# Mutations in an antibody Fv against bacterial glutaredoxin

Target, bacterial glutaredoxin: MSDTLELYYMPTCPFCRRVLNYMEVHNIDIPRHDITSEPTARTTLEEQGGKMQVPCLFINGKPLFESDDIITFLETAFHVNDEGDQSIQDVVQTEAGD

Starting Fv, numbered sequentially along each chain: VH: QVQLQESGPGLVKPSETLSLTCTVSGFSVTSGWQHWVRQAPGKGLEWLGVIYGKRFRDYNTPFTSRLTISVDTSKNQFSLKLSSVTAADTAVYYCAREDDLTLAHWGQGTLVTVSS VL: EIVLTQSPDFQSVTPKEKVTITCRASQSVSWLLHWYQQKPDQSPKLLIKHASTLESGIPSRFSGSGSGTDFTLTINSLEAEDAATYYCQQSLSLPFTFGQGTKLEIK

This is the structural model for those sequences.
Amino acid sequence: MSDTLELYYMPTCPFCRRVLNYMEVHNIDIPRHDITSEPTARTTLEEQGGKMQVPCLFINGKPLFESDDIITFLETAFHVNDEGDQSIQDVVQTEAGD
Amino acid sequence: QVQLQESGPGLVKPSETLSLTCTVSGFSVTSGWQHWVRQAPGKGLEWLGVIYGKRFRDYNTPFTSRLTISVDTSKNQFSLKLSSVTAADTAVYYCAREDDLTLAHWGQGTLVTVSS
Amino acid sequence: EIVLTQSPDFQSVTPKEKVTITCRASQSVSWLLHWYQQKPDQSPKLLIKHASTLESGIPSRFSGSGSGTDFTLTINSLEAEDAATYYCQQSLSLPFTFGQGTKLEIK
């Protein structure tokens, strides 16, 4: 019913770390797949993503590349800083990435 | 379709700043990862640094104090400045675009000689 | 930083023979090891990506194998046009690094 989200990443990639850090700060828990340690993750990214590029967020099986676009999607989808979502708001917006 | 071309002065005096431009076509310079690599005469390839988008830069450790990589979106170009050059900076300089986690696309290279 | 060490540094080879070039990484690079060919006065050209995937337009006599720390580039039935310098390169982490190169000459 809701969107199926899966993140494909590489731990040594700076923009992958930026997305992972954003998710940690805002308590976003979606499945993550390291393409350097999971053979199926590598194959899935190549075949379904259409190019070997990370980070990649699959949204219902459709790839979204670019860390800024991924972060923008997560902000909207998880209502980050939305008044109607009163999960714990521990203040700090991430200023990382620039 | 993807093309990169280096341009700039071929001769630079010691202690001055080496300045090169890479003009790209077939993609936006703010899309993906653009790299600089050099090769001293008769030597191997040396990675200098990368720019992603407008702001993210990472430089190889020996160059962190002397190297600046920047982008000009309006001209679809990215550039390299290397300050305080010596004869050791004489090399062919290449710009390259990353694709599929590789340096798949290279410019033709430009020789820069550091000499009095 | 990840150091890549190629072997041999230089090889003189008779046409139609098989050539192997090795690349050893100082730590695992997983499958993120790539091979380039560079002819005199030319820019490097990607031959093999991701350890073993042949780049489009590259002759099938070129192949790559390995993972982790030990990688091999193989040229089956060497042709005169294959005289060049060959480099391995890793893209697991920044800074990207290259092997020192292997120069092949034809006898």
């Amino acid at each position: 019913m809701s969107d199926t989200l899966e993140l494909y990443y590489m731990p040594t990639c700076p923009f992958c770390r930026r997305v992972l850090n954003y998710m940690e700060v805002h308590n976003i828990d979606i499945p993550r797949h390291d393409i350097t340690s999971e053979p199926t993750a590598r194959t899935t990214l190549e075949e379904q993503g259409g190019k070997m590029q990370v980070p990649c967020l699959f949204i219902n099986g459709k790839p979204l590349f670019e860390s800024d676009d991924i972060i923008t999607f997560l902000e909207t989808a998880f209502h980050v800083n939305d008044e109607g979502d009163q999960s714990i708001q521990d203040v700090v917006q991430t200023e990382a990435g620039d | 379709q993807v093309q990169l071309q280096e341009s700039g002065p071929g001769l630079v005096k010691p202690s001055e700043t080496l300045s090169l431009t890479c003009t790209v076509s077939g993609f936006s310079v703010t899309s993906g990862w653009q790299h600089w690599v050099r090769q001293a005469p008769g030597k191997g390839l040396e990675w200098l640094g990368v720019i992603y988008g407008k702001r993210f830069r990472d430089y190889n450790t020996p160059f962190t104090s002397r190297l600046t990589i920047s982008v000009d979106t309006s001209k679809n170009q990215f550039s390299l400045k290397l300050s305080s050059v010596t004869a050791a900076d004489t090399a062919v300089y290449y710009c390259a675009r990353e694709d599929d986690l590789t340096l798949a696309h290279w410019g033709q290279g430009t020789l820069v000689t550091v000499s009095s | 930083e990840i150091v890549l060490t190629q072997s041999p540094d230089f090889q003189s080879v008779t046409p139609k023979e098989k050539v192997t070039i090795t690349c050893r990484a100082s730590q695992s690079v997983s499958w993120l090891l790539h091979w380039y060919q560079q002819k005199p006065d030319q820019s490097p050209k990607l031959l093999i990506k991701h350890a073993s995937t042949l780049e489009s337009g590259i002759p099938s006599r070129f192949s790559g194998s390995g993972s982790g720390t030990d990688f091999t580039l193989t040229i089956n039935s060497l042709e005169a046009e294959d005289a060049a310098t060959y480099y391995c390169q890793q893209s697991l982490s920044l800074p990207f690094t290259f092997g020192q190169g292997t120069k092949l000459e034809i006898k």

All structures and binding changes described here were computed predictions, not experimental observations.

## VL Ser91Asn

The predicted effect of VL Ser91Asn on binding was unfavorable against the starting Fv, which remained the baseline. Serine and asparagine both only grazed target Met10 from this CDR-L3 position, so the contacts did not explain the loss.

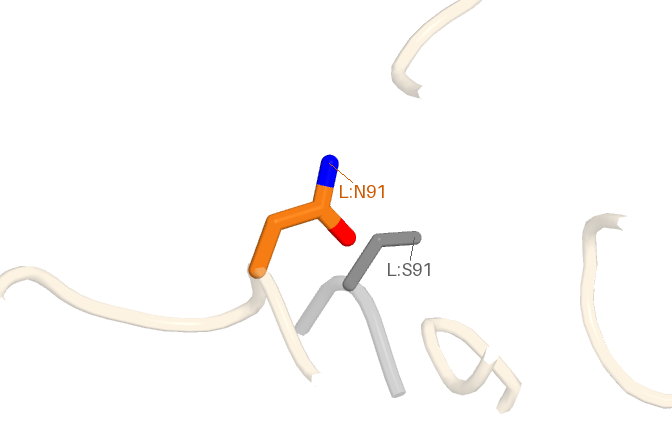
VL Ser91Asn, with the old side chain gray and the new one orange; target residues, blue in close-ups, were too distant to draw here. Throughout, dashed lines are the polar contacts of just the one model drawn; the text counts only contacts that most of the models share.

## VH Tyr52Glu and VH Asp100Trp

Together, VH Tyr52Glu and Asp100Trp left predicted binding basically where it was, and the baseline was kept. In CDR-H2, Tyr52 had rested against target Phe15 and hydrogen-bonded to target Glu66. Glutamate still touched Phe15 and formed hydrogen bonds with target Ser67, but put its negative charge beside Glu66.

In CDR-H3, tryptophan gave up Asp100's hydrogen bond to the target Met52 backbone and lay across target Glu46, Gly50, Lys51 and Met52. The pose shifted, adding contacts from VH Gly32, Trp33 and Val50 while breaking the bond from the VL His50 backbone to target Arg42. Gains and losses may have cancelled.

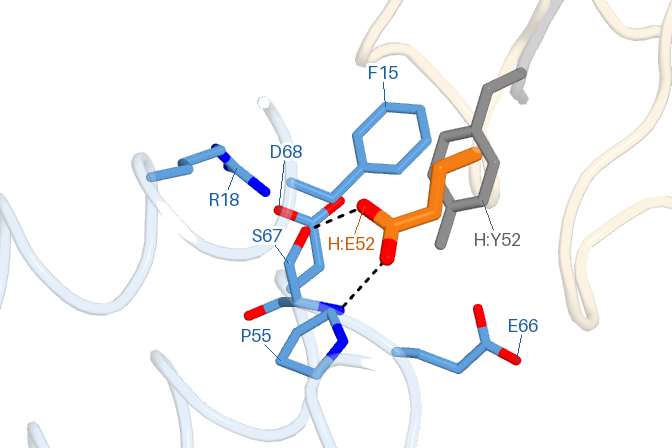
VH Tyr52Glu with target Phe15, Glu66, Ser67 and their neighbors.

## VH Tyr52Lys and VH Phe56Arg

Applied to the baseline, VH Tyr52Lys and Phe56Arg were predicted to be highly detrimental to binding. The two original CDR-H2 rings had met target Phe15, with VH Phe56 also covering target Pro14. The candidate could not be placed reliably; flexible, charged side chains probably suited this nonpolar patch poorly.

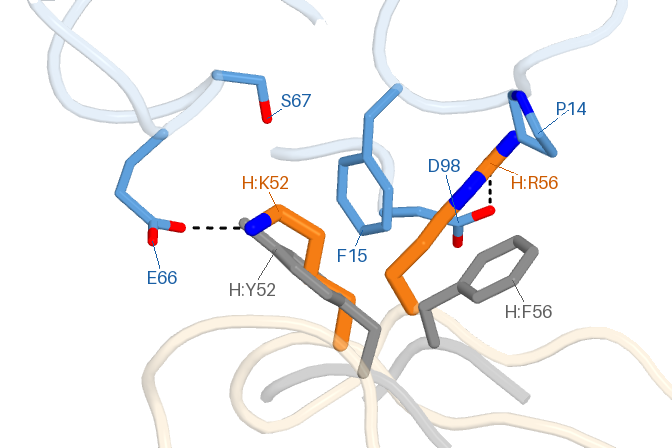
VH Tyr52Lys and Phe56Arg with target Pro14, Phe15, Glu66, Ser67 and Asp98.

## VH Phe56Tyr and VL Ser52Lys

In the prediction, VH Phe56Tyr and VL Ser52Lys made the Fv bind far worse. One added a hydroxyl to the ring against target Pro14 and Phe15; the other added charge at a CDR-L2 position with no lasting target contact. No dependable pose emerged to show which was responsible.

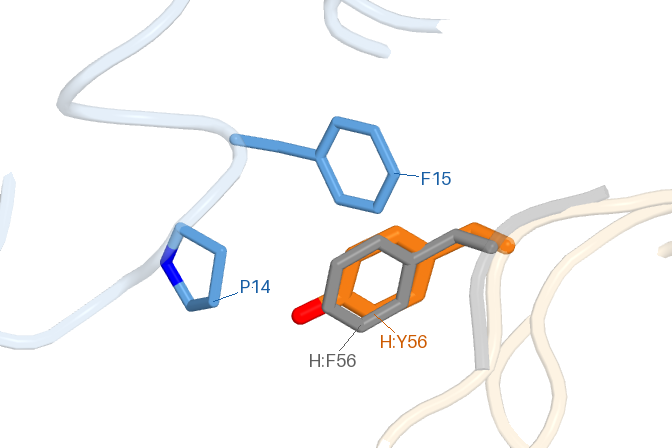
VH Phe56Tyr, overlaid on the baseline pose, with target Pro14 and Phe15.

## VH Trp33Tyr and VH Asp100Leu

With VH Trp33Tyr and Asp100Leu, modelled binding was sharply down against the baseline. Tyrosine offered a smaller ring where Trp33 of CDR-H1 had met target Phe15, and leucine's side chain could not hydrogen-bond to the target Met52 backbone. Either change might have mattered, but the candidate's placement was uncertain.

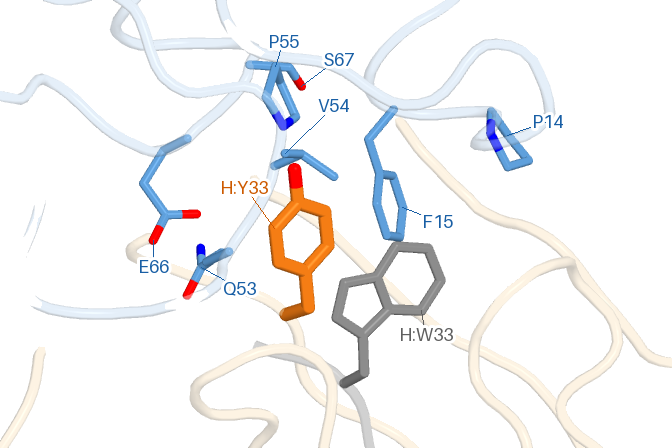
VH Trp33Tyr with target Pro14, Phe15, Gln53, Glu66 and nearby residues.

## VH Tyr52Phe and VH Asp100Gly

The computed effect of VH Tyr52Phe and Asp100Gly on binding was strongly unfavorable. They removed the hydroxyl that had bonded to target Glu66 and the side chain that had held target Met52. Losing both polar anchors without compensation was a plausible cause, although there was no trustworthy structure to confirm it.

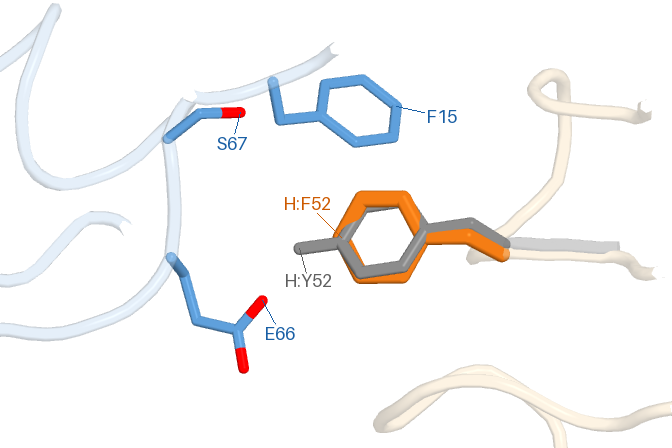
VH Tyr52Phe, overlaid on the baseline pose, with target Phe15, Glu66 and Ser67.

## VH Arg55Glu

VH Arg55Glu pushed predicted binding upward, and this candidate became the baseline. Neither side chain made a persistent target contact from this CDR-H2 position, so direct interactions did not account for the gain. The charge reversal may have acted through loop conformation or longer-range electrostatics.

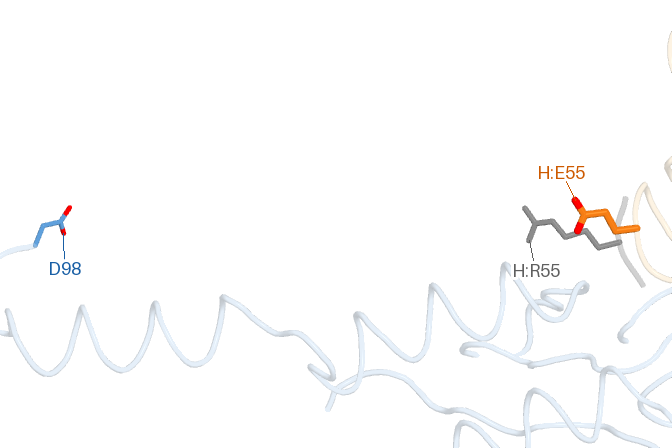
VH Arg55Glu with target Asp98.

## VH Tyr52Asp and VH Asp100Tyr

VH Tyr52Asp and Asp100Tyr were predicted to harm binding severely. Aspartate put a short, acidic side chain where a ring had touched target Phe15 and bonded to acidic Glu66. Tyrosine replaced the compact partner of the target Met52 backbone. Both sites may have been disrupted, though the new contacts could not be established.

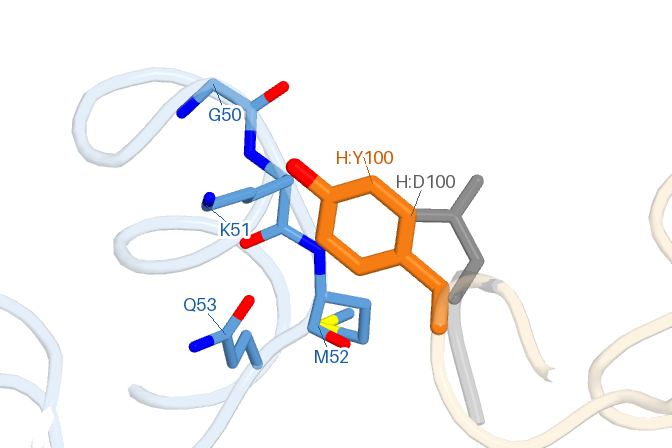
VH Asp100Tyr, overlaid on the baseline pose, with target Gly50, Lys51, Met52 and Gln53.

## VL Ser30Glu and VL Ser91Asn

VL Ser30Glu and Ser91Asn gave an Fv expected to bind much worse. Ser30 of CDR-L1 had sat against target Thr36 and hydrogen-bonded to its backbone. Glutamate is longer and normally cannot donate such a bond, which may have compounded the loss seen with VL Ser91Asn alone. The candidate's pose was unresolved.

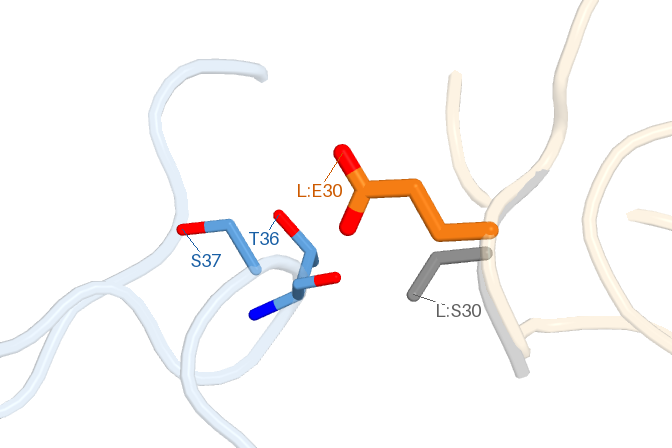
VL Ser30Glu, overlaid on the baseline pose, with target Thr36 and Ser37.

## VH Phe56Tyr and VL Leu94Phe

With VH Phe56Tyr and VL Leu94Phe, computed binding was up against the baseline, and both mutations were carried forward. Tyrosine covered target Pro14 and Phe15 as phenylalanine had, while VL position 94 in CDR-L3 had no stable target contact before or after. The contacts left the gain unexplained, and neither mutation could be credited alone. The tyrosine was evidently tolerable here, which cast suspicion on VL Ser52Lys in the earlier pairing.

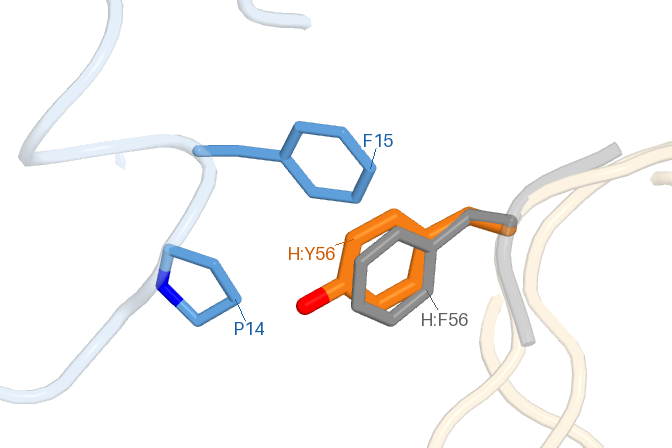
VH Phe56Tyr with target Pro14 and Phe15.

## VL Ser30Tyr and VL Ser91Asn

The modelled effect of VL Ser30Tyr and Ser91Asn on binding was very unfavorable. Tyrosine stayed against target Thr36 but lost serine's hydrogen bond to its backbone, and asparagine again just brushed target Met10. The missing bond may have contributed, but VL Ser91Asn had already been harmful by itself.

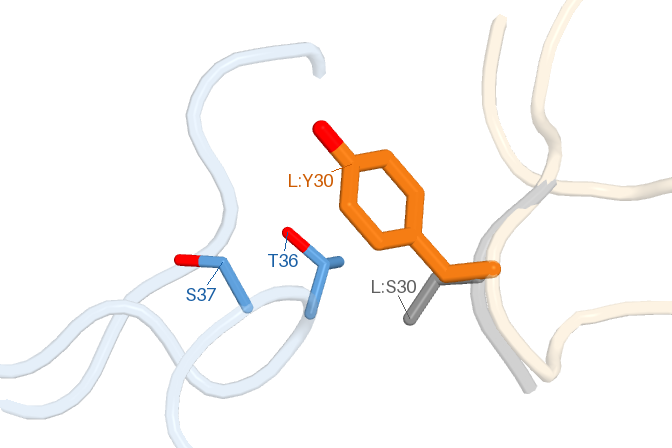
VL Ser30Tyr with target Thr36 and Ser37.

## VH Tyr56Met and VH Leu101Phe

VH Tyr56Met and Leu101Phe pushed predicted binding downward. Methionine kept target Phe15 but exchanged Pro14 for Arg18. In CDR-H3, Leu101 had touched only target Met52, whereas phenylalanine also reached Met10, Ile35, Gln53 and Val54. The hydrogen bond between VL His50 and target Arg42 disappeared. Wider contact was not enough, perhaps because the ring on Pro14 was missed or the extra bulk disturbed neighboring interactions.

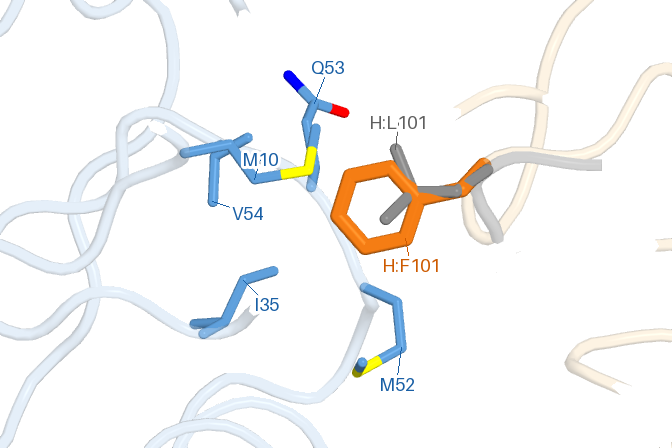
VH Leu101Phe with target Met10, Ile35, Met52, Gln53 and Val54.

## VH Gly32Asn and VH Lys54Asp

Applied together, VH Gly32Asn and Lys54Asp were predicted to benefit binding, and both entered the baseline. Neither original residue had a consistent target contact. The CDR-H1 asparagine lightly touched target Gln53, while the CDR-H2 aspartate gained no partner. VH Glu55 and Asp58 now lay near target Asp68 and Asp98, respectively. Such like-charge pairs usually repel, so the contacts offered little explanation for the improvement.

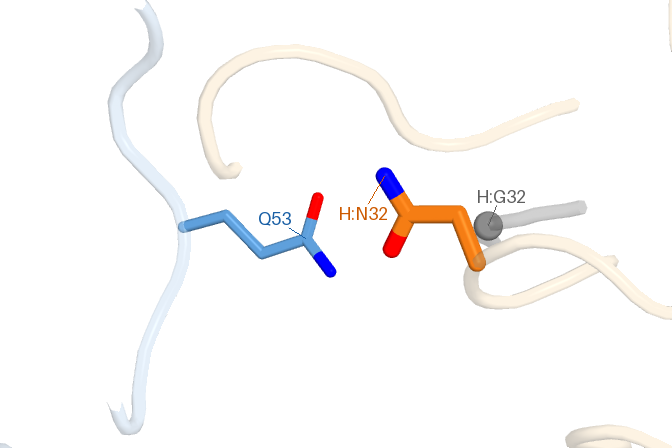
VH Gly32Asn with target Gln53.

## VH Tyr59Phe

With VH Tyr59Phe, the Fv was expected to bind much as before, and the mutation was not kept. Neither ring engaged the target steadily from this CDR-H2 position, suggesting that the hydroxyl mattered little. VH Asp58 was no longer close to target Asp98, without evident benefit.

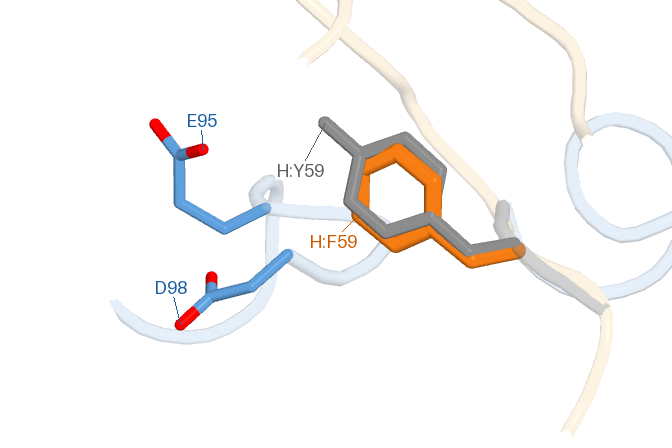
VH Tyr59Phe with target Glu95 and Asp98.

## VH Glu55Trp

VH Glu55Trp took computed binding below the baseline. It replaced a like-charge approach to target Asp68 with ring contact on target Phe15. Both changes would ordinarily look helpful, so the contacts did not explain why glutamate was preferred.

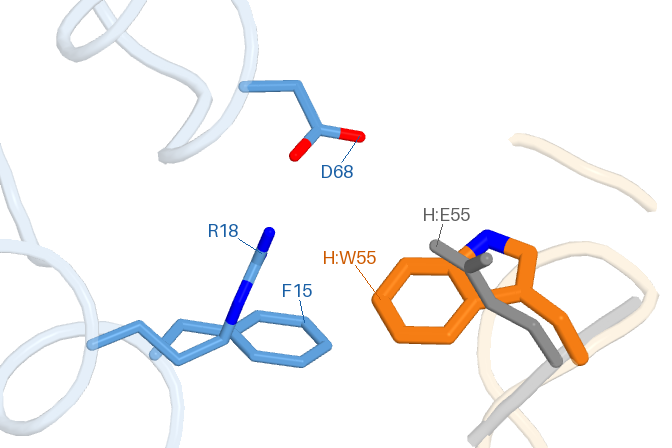
VH Glu55Trp with target Phe15, Arg18 and Asp68.

## VL Ser30Tyr

The predicted effect of VL Ser30Tyr on binding was roughly null, and the baseline kept serine. Tyrosine lost the hydrogen bond to the target Thr36 backbone but lay against both Thr36 and Ser37. VL Leu32 and Leu92 also gained packing with target Met10 and Thr12, respectively, possibly compensating. This pointed to VL Ser91Asn, or the combination, as the problem in the earlier pairing, although the baseline had since changed.

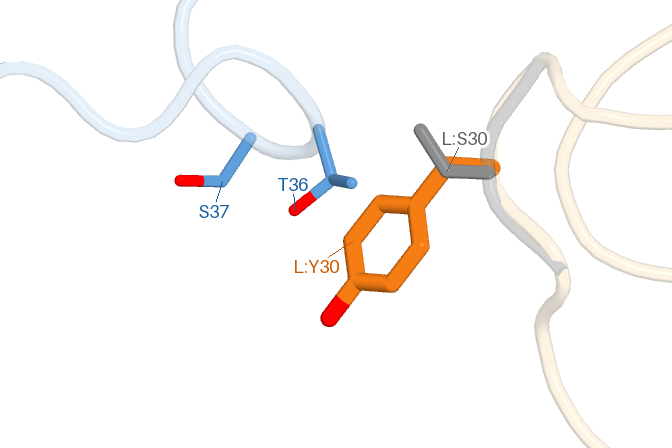
VL Ser30Tyr beside target Thr36 and Ser37.

## The resulting Fv and the target's preferences

The best design carried VH Gly32Asn, Lys54Asp, Arg55Glu and Phe56Tyr, plus VL Leu94Phe. It was predicted to bind far better than the starting Fv, with a confidently modelled interface.

Final sequence: VH: QVQLQESGPGLVKPSETLSLTCTVSGFSVTSNWQHWVRQAPGKGLEWLGVIYGDEYRDYNTPFTSRLTISVDTSKNQFSLKLSSVTAADTAVYYCAREDDLTLAHWGQGTLVTVSS VL: EIVLTQSPDFQSVTPKEKVTITCRASQSVSWLLHWYQQKPDQSPKLLIKHASTLESGIPSRFSGSGSGTDFTLTINSLEAEDAATYYCQQSLSFPFTFGQGTKLEIK

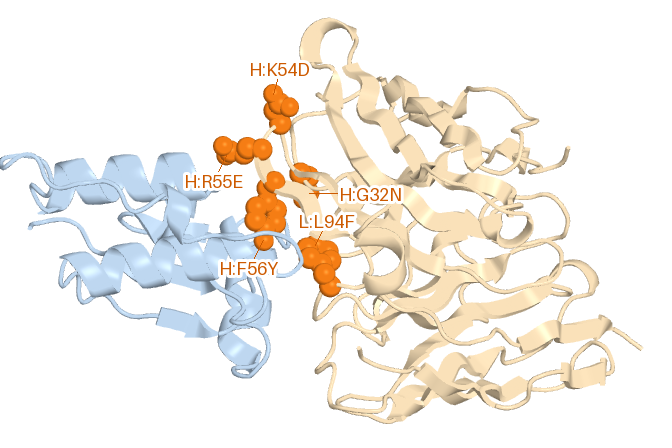
The final complex, with the target pale blue, the Fv pale orange and side chains that differed from the start as orange spheres.

The predictions favored aromatic residues around target Pro14 and Phe15. VH Trp33 and Tyr56 covered both, with Tyr56 also reaching target Thr94, while VH Tyr52 combined ring contact on Phe15 with a hydrogen bond to target Glu66.

A second cluster surrounded target Met52. VH Asp100 supplied a short polar partner for its backbone, and VH Leu101, VL Trp31 and VL His50 supplied aliphatic and ring surfaces. Those two VL residues also hydrogen-bonded to target Ile35 and Arg42, respectively. VL Leu92 and Ser93 held target Thr12, and VL position 30 accepted serine or tyrosine against target Thr36.

Predicted gains preserved these clusters and came mostly from positions with little direct contact: glutamate at VH 55, the VH Asn32 and Asp54 pair, and VH Tyr56 together with VL Phe94. The predictions argued against asparagine at VL 91 and against paired substitutions involving VH Tyr52 or Asp100, all of which were strongly unfavorable except the neutral Tyr52Glu with Asp100Trp. They also gave no support to adding large rings merely to touch more of the target.